# Interface substitutions in a nanobody designed against Mobile mystery protein B

The target is the bacterial Mobile mystery protein B: MEEDDPLFQDDDEANTPLTTEEREQLIPSYITLRHELNEAEQVNIGEGLRWAMSRRRNVLDPDFLNELHHRMFGDVWRWAGQYRTTGRNIGVDAHRVAMDVRQTVDDVRYWVEHRTYPPDEIAVRFSHRLVDIHPYPNGNGRFSRLIGDLLARQLGQPPFSWGRANLVDAGETRTRYIAALRAADNHDITPLLAFSRS

The starting nanobody, numbered sequentially along its chain, is: QVQLQESGGGLVQAGGSLRLSCAASGFTVGAFWMGWYRQAPGKEREFVAWISLDGFPEYADSVKGRFTISRDNAKNTVYLQMNSLKPEDTAVYYCARILLYFLFELVYWGQGTQVTVSS

Predicted structure:
Amino acid sequence: MEEDDPLFQDDDEANTPLTTEEREQLIPSYITLRHELNEAEQVNIGEGLRWAMSRRRNVLDPDFLNELHHRMFGDVWRWAGQYRTTGRNIGVDAHRVAMDVRQTVDDVRYWVEHRTYPPDEIAVRFSHRLVDIHPYPNGNGRFSRLIGDLLARQLGQPPFSWGRANLVDAGETRTRYIAALRAADNHDITPLLAFSRS
Amino acid sequence: QVQLQESGGGLVQAGGSLRLSCAASGFTVGAFWMGWYRQAPGKEREFVAWISLDGFPEYADSVKGRFTISRDNAKNTVYLQMNSLKPEDTAVYYCARILLYFLFELVYWGQGTQVTVSS
């Protein structure tokens, strides 16, 4: 096997490449460069967000999560909205994805009902759990941040900035986000909560 | 091809107003977060304002209450209404298209328009 083509690397989290079969599910035939892929995905993500905002949604529902991922990536990837069937360096075993997503949704419902955490923290913990599970072949980071914003809105909070104040220094922003995810993996949500409002 | 073209800059006396325009082509402004940044001589480019897909604005503290960002989807154009201008607002103003939830790269910048506020 040749080494991974940069076009198919996941830019949002650790470098877990798509399989050959997953790469073959790219829909637009004109895409051969990373920036072309990024533009196509960005347009599709914007459509998905507009769809999500068009009416009230039950974000604590695995069927909604899959539909949203499909609406965000379905013009670009045939696998959009479908749980991965492959093992990864990051995420749970593929067999566990459906169960762990359902458990996460149930835990978040409990947190909302019992006010276990402040509203911002509930949304950020939900986003982190979804990144940690890694349910889809790709787009998990962008999907999880969008879900966090949707839940925050439903809890009466403004959308997160996710580091937008530092867009000119993208490398530092990436480093800070990845460090925050690692802290959350070790049960310290505070850096990720701070990043989400920066 | 994505293009952002700013206009409306110029020389204005302190206390005056200007309206900047950013005409976009190659994409639909309503599908993205759009923003304004500025760069004064010898300074780093800094955030001024954003507008979300839903039309909710956010502003830097230094301009809050004086500047208003808005969007006209039919004209594919974003505006920055600048009131009560101060000499400290003197800068090149850049329109930006911000990639949704894409943390790491590819803010598209316009060429910029100069705003000069005389005392």

Every structure and every effect on binding described here comes from computation, and none has been measured experimentally.

## CDR3 at the target's Arg145 and Asp149

The starting design serves as the first template, the best design so far against which a mutant is compared. The first mutant changes Leu53 to Lys in CDR2 and Tyr101 to Arg in CDR3. In the template, Leu53 rests against the target's Gly46 and Leu49. Tyr101 lies among the target's Arg142, Arg145, Leu146, Asp149 and Trp162, making a hydrogen bond to Asp149 and a backbone hydrogen bond to Arg145. Following these substitutions, the nanobody is predicted to bind much more weakly. It has no reliable modelled position on the target, so its new contacts are unknown. Both substitutions bring positive charge near target arginines, which may be unfavourable, but their effects cannot be separated here.

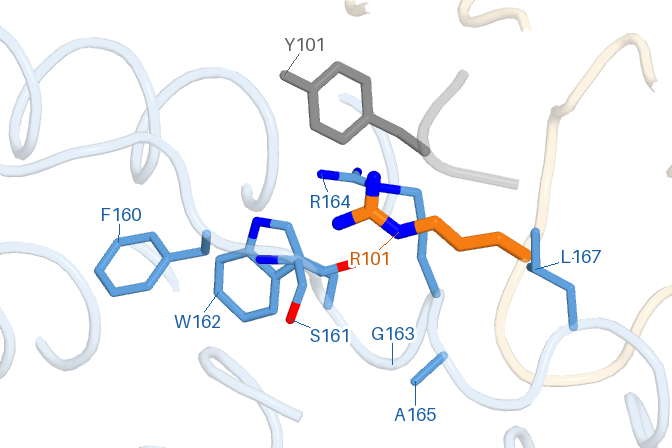
Tyr101 to Arg, with the mutant overlaid on the template's pose, showing the old side chain in gray, the new one in orange and target residues including Trp162, Arg164 and Leu167 in blue. In every panel, a dashed line is a polar contact in that particular model; the discussion ignores those that don't recur across predictions.

The second mutant changes Tyr101 to Asn and Tyr108 to Arg. Both positions belong to CDR3, but whereas Tyr101 reaches the target's Asp149 and its neighbours, Tyr108 has no persistent partner on the target. For this mutant, the predicted affinity declines. The model does not settle on a bound arrangement. Asparagine can form hydrogen bonds, but it is probably too short to stand in for tyrosine, and an effect of the binder's new Arg108 cannot be excluded.

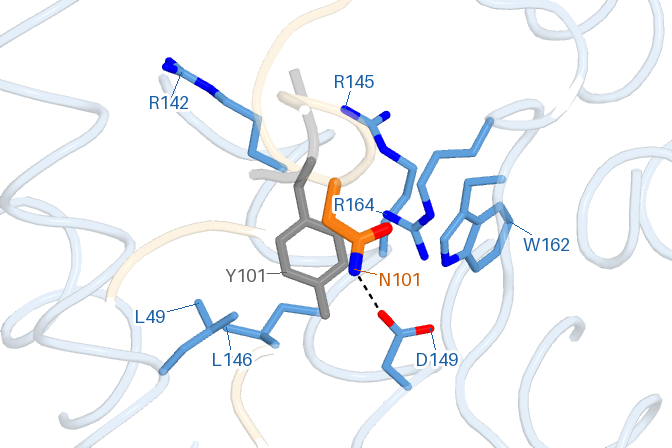
Tyr101 to Asn, shown with target residues including Arg142, Arg145, Asp149 and Trp162.

Another mutant combines Tyr101 to Asp with Leu106 to Tyr, replacing the ring beside the target's Arg142 and Arg145 and a CDR3 leucine that touches the target's Asn38. This pair weakens the computed affinity for the target. Aspartate might seem a natural partner for the arginines, but no dependable structure emerges to show such a pairing, and neither substitution can be assigned the loss alone.

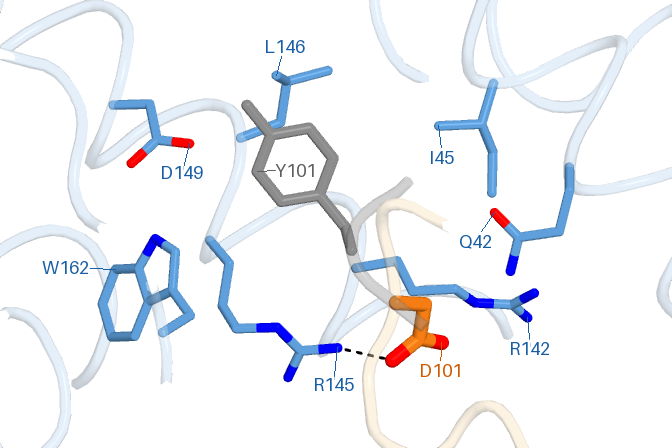
Tyr101 to Asp, shown with target residues including Gln42, Arg142, Arg145 and Asp149.

Leu99 to Tyr is next paired with Tyr101 to Asn. The binder's Leu99, also in CDR3, lies against the target's Gln42, while Tyr101 occupies the site around Arg145 and Trp162. Relative to the template, the combination is predicted to be detrimental to binding. The mutant's placement is uncertain, so its contacts offer no explanation, but a tyrosine at position 99 apparently does not make up for the one removed at 101.

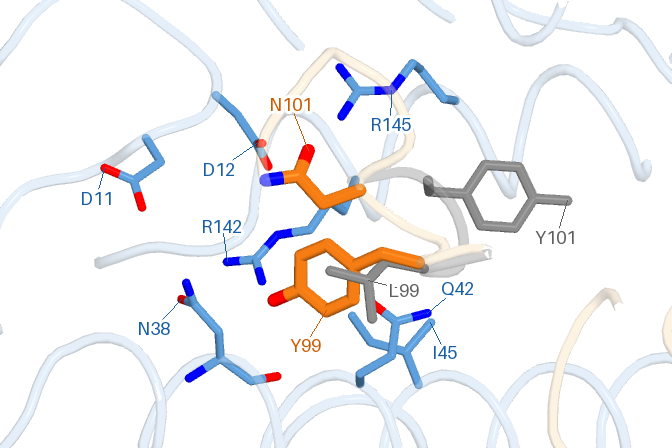
Tyr101 to Asn and Leu99 to Tyr, overlaid on the template's pose, with target residues including Asn38, Gln42, Arg142 and Arg145.

Tyr101 to Asn is then made alone, removing the ring that meets the target's Leu146 and Trp162 and the hydroxyl available to Asp149. After this substitution, the predicted affinity is lower. Again the complex cannot be modelled with confidence. The substitution is therefore sufficient for a loss, and may account for the decline of both double mutants that contain it. The starting design remains the template.

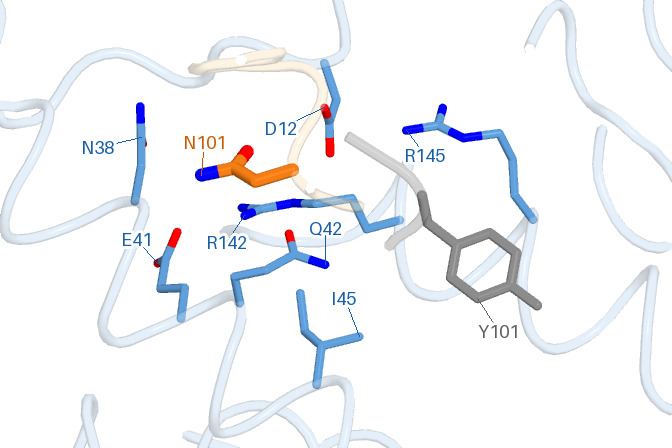
Tyr101 to Asn alone, overlaid on the template's pose, with target residues including Glu41, Ile45, Arg142 and Arg145.

## The helical surface around the target's Gln42

The next substitution is Leu99 to Phe, at a position where the leucine touches only the target's Gln42. In the prediction, this mutant seems to bind more strongly than the template. Phe99 keeps the contact with Gln42 and extends to the target's Asn38 and Glu39, about a helical turn away. The broad, flat ring probably covers more of this helix than leucine can, since even polar side chains offer methylene groups for packing. Phe99 is carried forward in the new template.

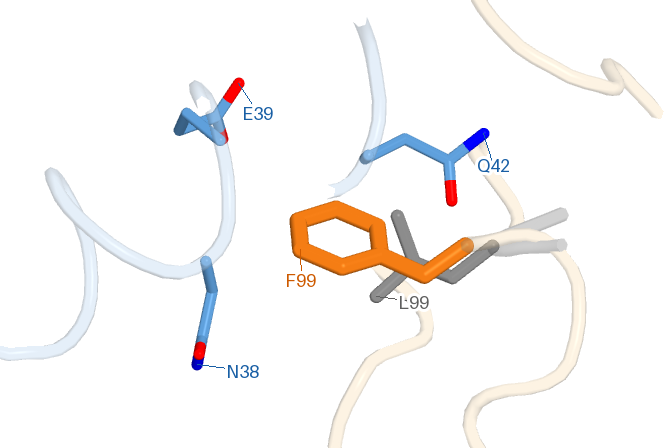
Leu99 to Phe, shown with the target's Asn38, Glu39 and Gln42.

On this template, Leu53 to Ile is combined with Tyr101 to Asp. Leu53 now sits against the target's Gly46 and Arg50, and Tyr101 retains its contacts around Arg145 and Asp149. Following these substitutions, the binder is expected to bind more weakly. Ile53 touches the target's Leu49 instead. Asp101 forms salt bridges with Arg142 and Arg145 but does not reach Leu146, Asp149 or Trp162, and the backbone hydrogen bond between the binder's Leu100 and the target's Gln42 is lost. Charge pairing seems insufficient to replace the tyrosine's fit, although Ile53 may share responsibility.

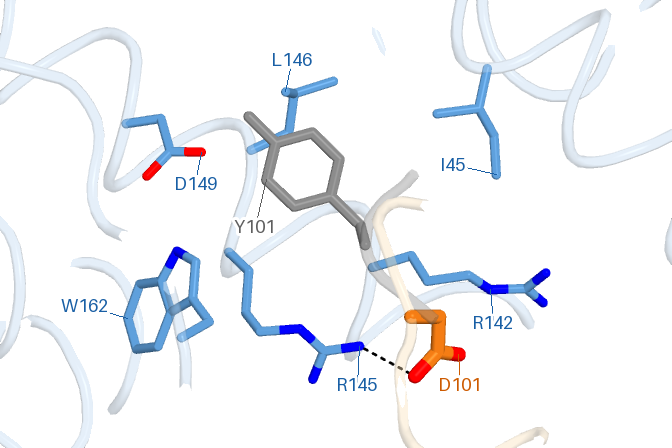
Tyr101 to Asp, shown with target residues including Arg142, Arg145, Leu146 and Asp149.

## The aromatic side chains of CDR3

Phe104 to Ser replaces a ring that leans on the target's Arg174 with a small polar group. For this mutant, the modelled affinity holds about steady. Ser104 only grazes the target's Ala170, while the binder's Ala31 gains a backbone hydrogen bond to the target's Gln42. Either the ring contributes little, or the new bond offsets its removal. The template keeps Phe104.

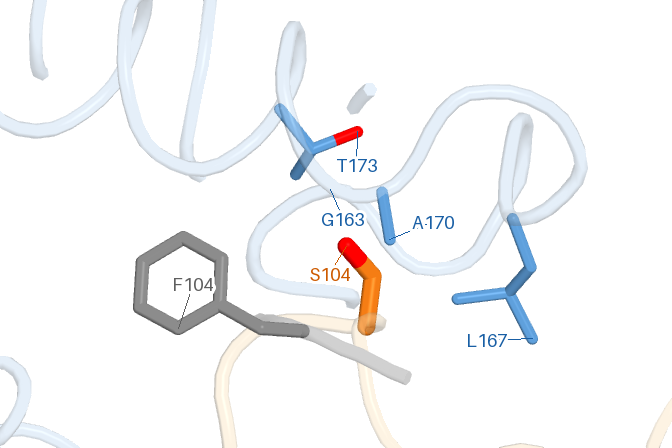
Phe104 to Ser, with the template overlaid on the mutant's pose, near the target's Gly163, Leu167, Ala170 and Thr173.

Tyr101 to Arg is now made by itself, at the site where the tyrosine bonds to the target's Asp149 beside Arg142 and Arg145. This substitution greatly weakens the predicted affinity. No trustworthy pose is obtained. Although arginine could in principle pair with Asp149, repulsion from the target's arginines and the loss of the ring plausibly outweigh that attraction. A large loss thus does not require the Lys53 present in the first mutant.

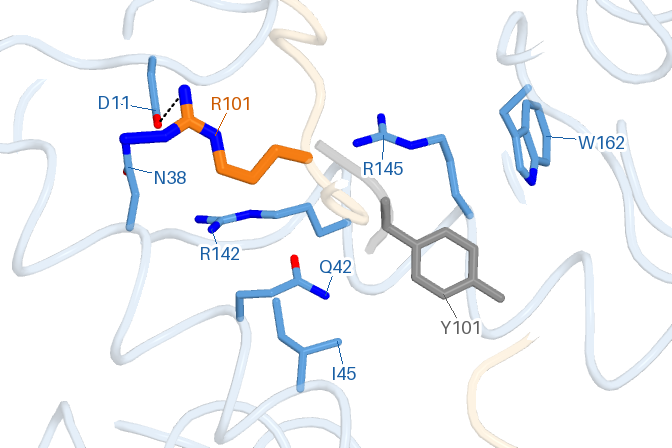
Tyr101 to Arg, shown with target residues including Gln42, Arg142, Arg145 and Trp162.

Tyr101 to Ile puts a branched aliphatic side chain where the ring contacts the target's Leu146 and Trp162. Relative to the template, it is computed to be highly detrimental to binding. The bound geometry is unresolved, but the result suggests that hydrophobicity alone does not satisfy this site. Isoleucine lacks the length, flat face and hydroxyl of tyrosine.

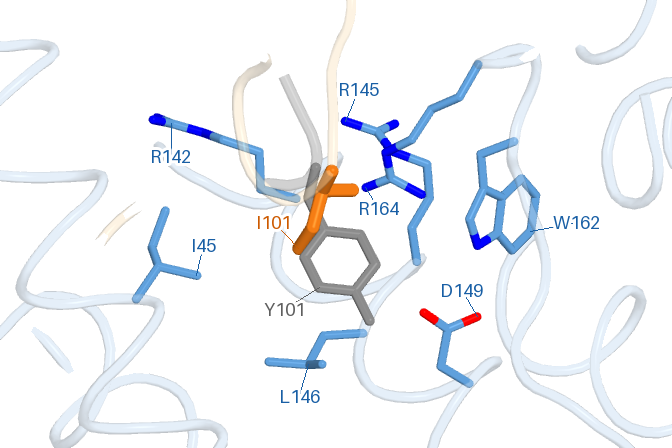
Tyr101 to Ile, shown with target residues including Arg145, Leu146, Asp149 and Trp162.

Tyr108 to Val alters the end of CDR3, where the tyrosine in this template just brushes the target's His35 and Glu39. After the substitution, the expected affinity is about the same. Val108 makes no lasting contact with the target, consistent with a peripheral position that has little to lose. The substitution is not carried forward.

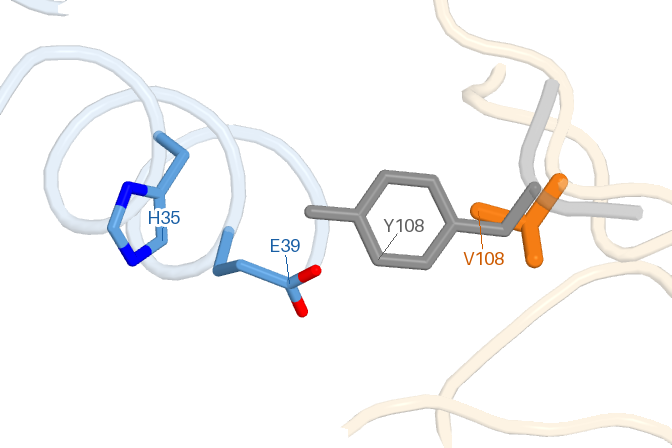
Tyr108 to Val, shown with the target's His35 and Glu39.

Tyr101 to Trp exchanges one aromatic residue for another in the site formed by the target's Arg142, Arg145, Leu146, Asp149 and Trp162. The model suggests that this mutant binds less strongly than the template. The nanobody shifts, and Trp101 retains contact only with Arg145. The binder's Trp50 gains a contact with the target's Ser161, but Phe99 leaves Asn38 and Glu39, and Leu100 loses its backbone hydrogen bond to Gln42. The indole is probably too bulky for the original arrangement. Together with the other replacements, this points to a site matched to both the shape and the hydrogen bonding of tyrosine, which stays in the template.

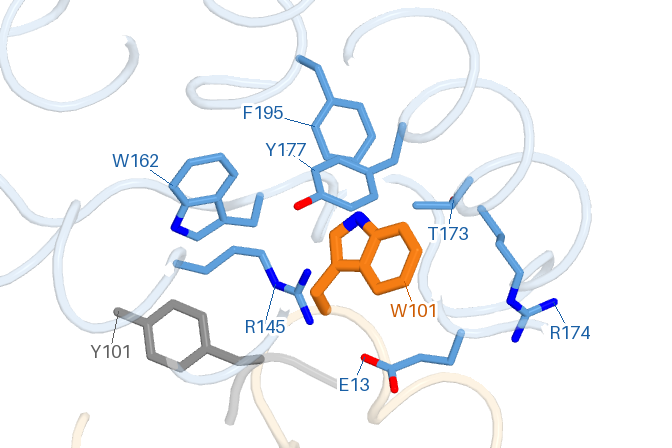
Tyr101 to Trp, with the template overlaid on the mutant's pose, near target residues including Arg145, Trp162, Arg174 and Tyr177.

## CDR3 beside the target's Arg174

The next mutant changes Phe104 to Asp and Leu106 to Gln. In the template, Phe104 lies against the target's Arg174 and Leu106 against its Asn38. Following these substitutions, the nanobody is predicted to bind much more strongly, and both enter the template.

Asp104 forms hydrogen bonds to the backbone of the target's Gly171, Glu172, Thr173 and Arg174. It also bonds to the side chain of Thr173 and fits closely against that residue and Gly171. The target passes from loop into helix here, and the first turn of a helix exposes backbone NH groups that suit a carboxylate, so Asp104 probably acts as a helix cap. Gln106 keeps the contact with Asn38. Elsewhere, the binder's Glu105 meets the target's Arg174, Trp50 meets Ser161 and Ala31 gains a backbone hydrogen bond to Gln42, while the salt bridge from the binder's Arg97 to Glu39 is lost. Capping by a charged group would fit the lack of gain with serine, but neither substitution is tested alone, so the improvement belongs to the pair.

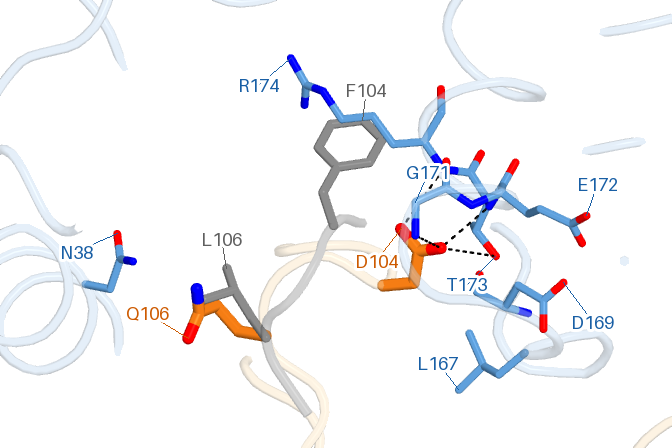
Phe104 to Asp and Leu106 to Gln, shown with target residues including Asn38, Gly171, Glu172, Thr173 and Arg174.

Leu103 to Ile changes the adjacent CDR3 residue, which nestles among the target's Arg145, Trp162, Arg174, Tyr177 and Phe195. For this mutant, the computed affinity declines. Ile103 keeps most of these partners but loses Trp162 and picks up Asp12. The binder's Asp104 gains a salt bridge with Arg174, yet gives up its packing against Gly171 and its hydrogen bonds to the backbone of Gly171 and Glu172. Branching closer to the main chain may displace the loop enough to loosen the cap, a cost that the salt bridge apparently does not repay. Leu103 is retained.

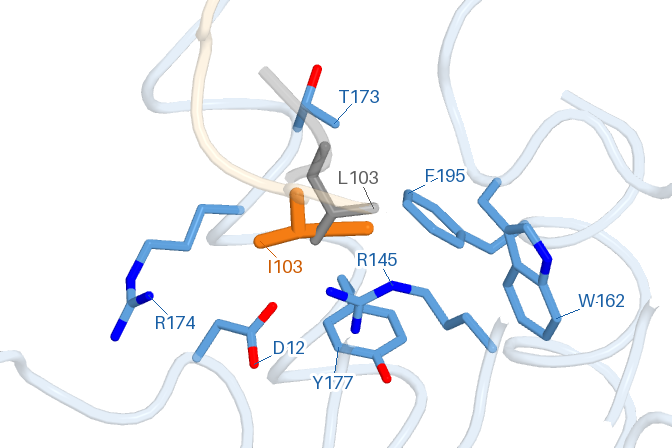
Leu103 to Ile, shown with target residues including Asp12, Trp162, Arg174, Tyr177 and Phe195.

## CDR2 beside the target's Arg50

Asp54 to Phe replaces a CDR2 residue that makes only glancing contact with the target's Arg50. This substitution improves the predicted affinity. Phe54 lies across the target's Leu49, Arg50 and Met53. Leucine, methionine and the aliphatic stem of arginine form a largely nonpolar patch on the helix, which probably suits an aromatic ring better than a carboxylate despite the nearby positive charge. Phe54 is kept.

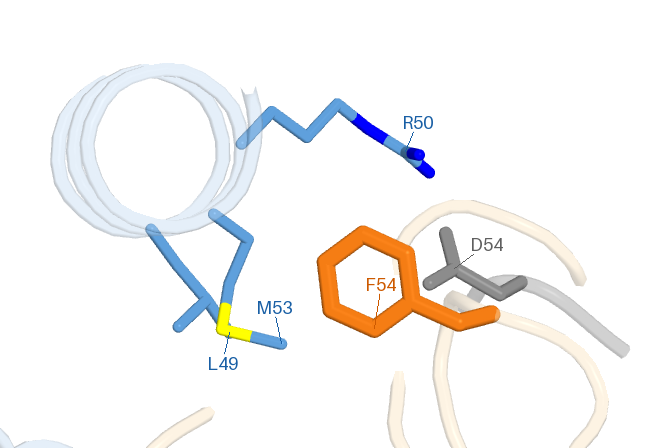
Asp54 to Phe, shown with the target's Leu49, Arg50 and Met53.

## The interface as a whole

The best design of the series carries Leu99 to Phe, Phe104 to Asp, Leu106 to Gln and Asp54 to Phe. It is predicted to bind far more strongly than the starting design, and its interface is modelled with confidence.

Its sequence is: QVQLQESGGGLVQAGGSLRLSCAASGFTVGAFWMGWYRQAPGKEREFVAWISLFGFPEYADSVKGRFTISRDNAKNTVYLQMNSLKPEDTAVYYCARIFLYFLDEQVYWGQGTQVTVSS

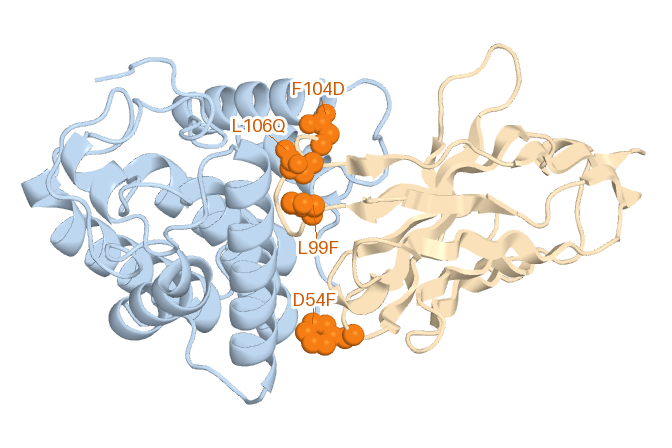
The whole final complex, with the target in pale blue, the binder in pale orange and the substituted side chains Phe54, Phe99, Asp104 and Gln106 as orange spheres.

The predictions favour a binder whose CDR3 carries most of the interface. They prefer tyrosine at position 101, with its ring among the target's Arg142, Arg145, Leu146 and Trp162 and a hydrogen bond to Asp149, and leucine at 103 against Trp162, Tyr177 and Phe195. Aspartate at 104, bonded to the target backbone from Gly171 to Arg174, is favoured in combination with glutamine at 106. Phenylalanines at 99 and 54 cover the target's helical surface near Gln42 and Met53 respectively, while position 108 accepts valine about as well as tyrosine.

The predictions argue against replacing Tyr101, especially with arginine or isoleucine, and against isoleucine at 103. They give no support to changing Leu53, although it is only altered alongside Tyr101. More generally, they favour close packing and hydrogen bonds to the target's backbone over salt bridges to its arginines gained at the expense of those contacts.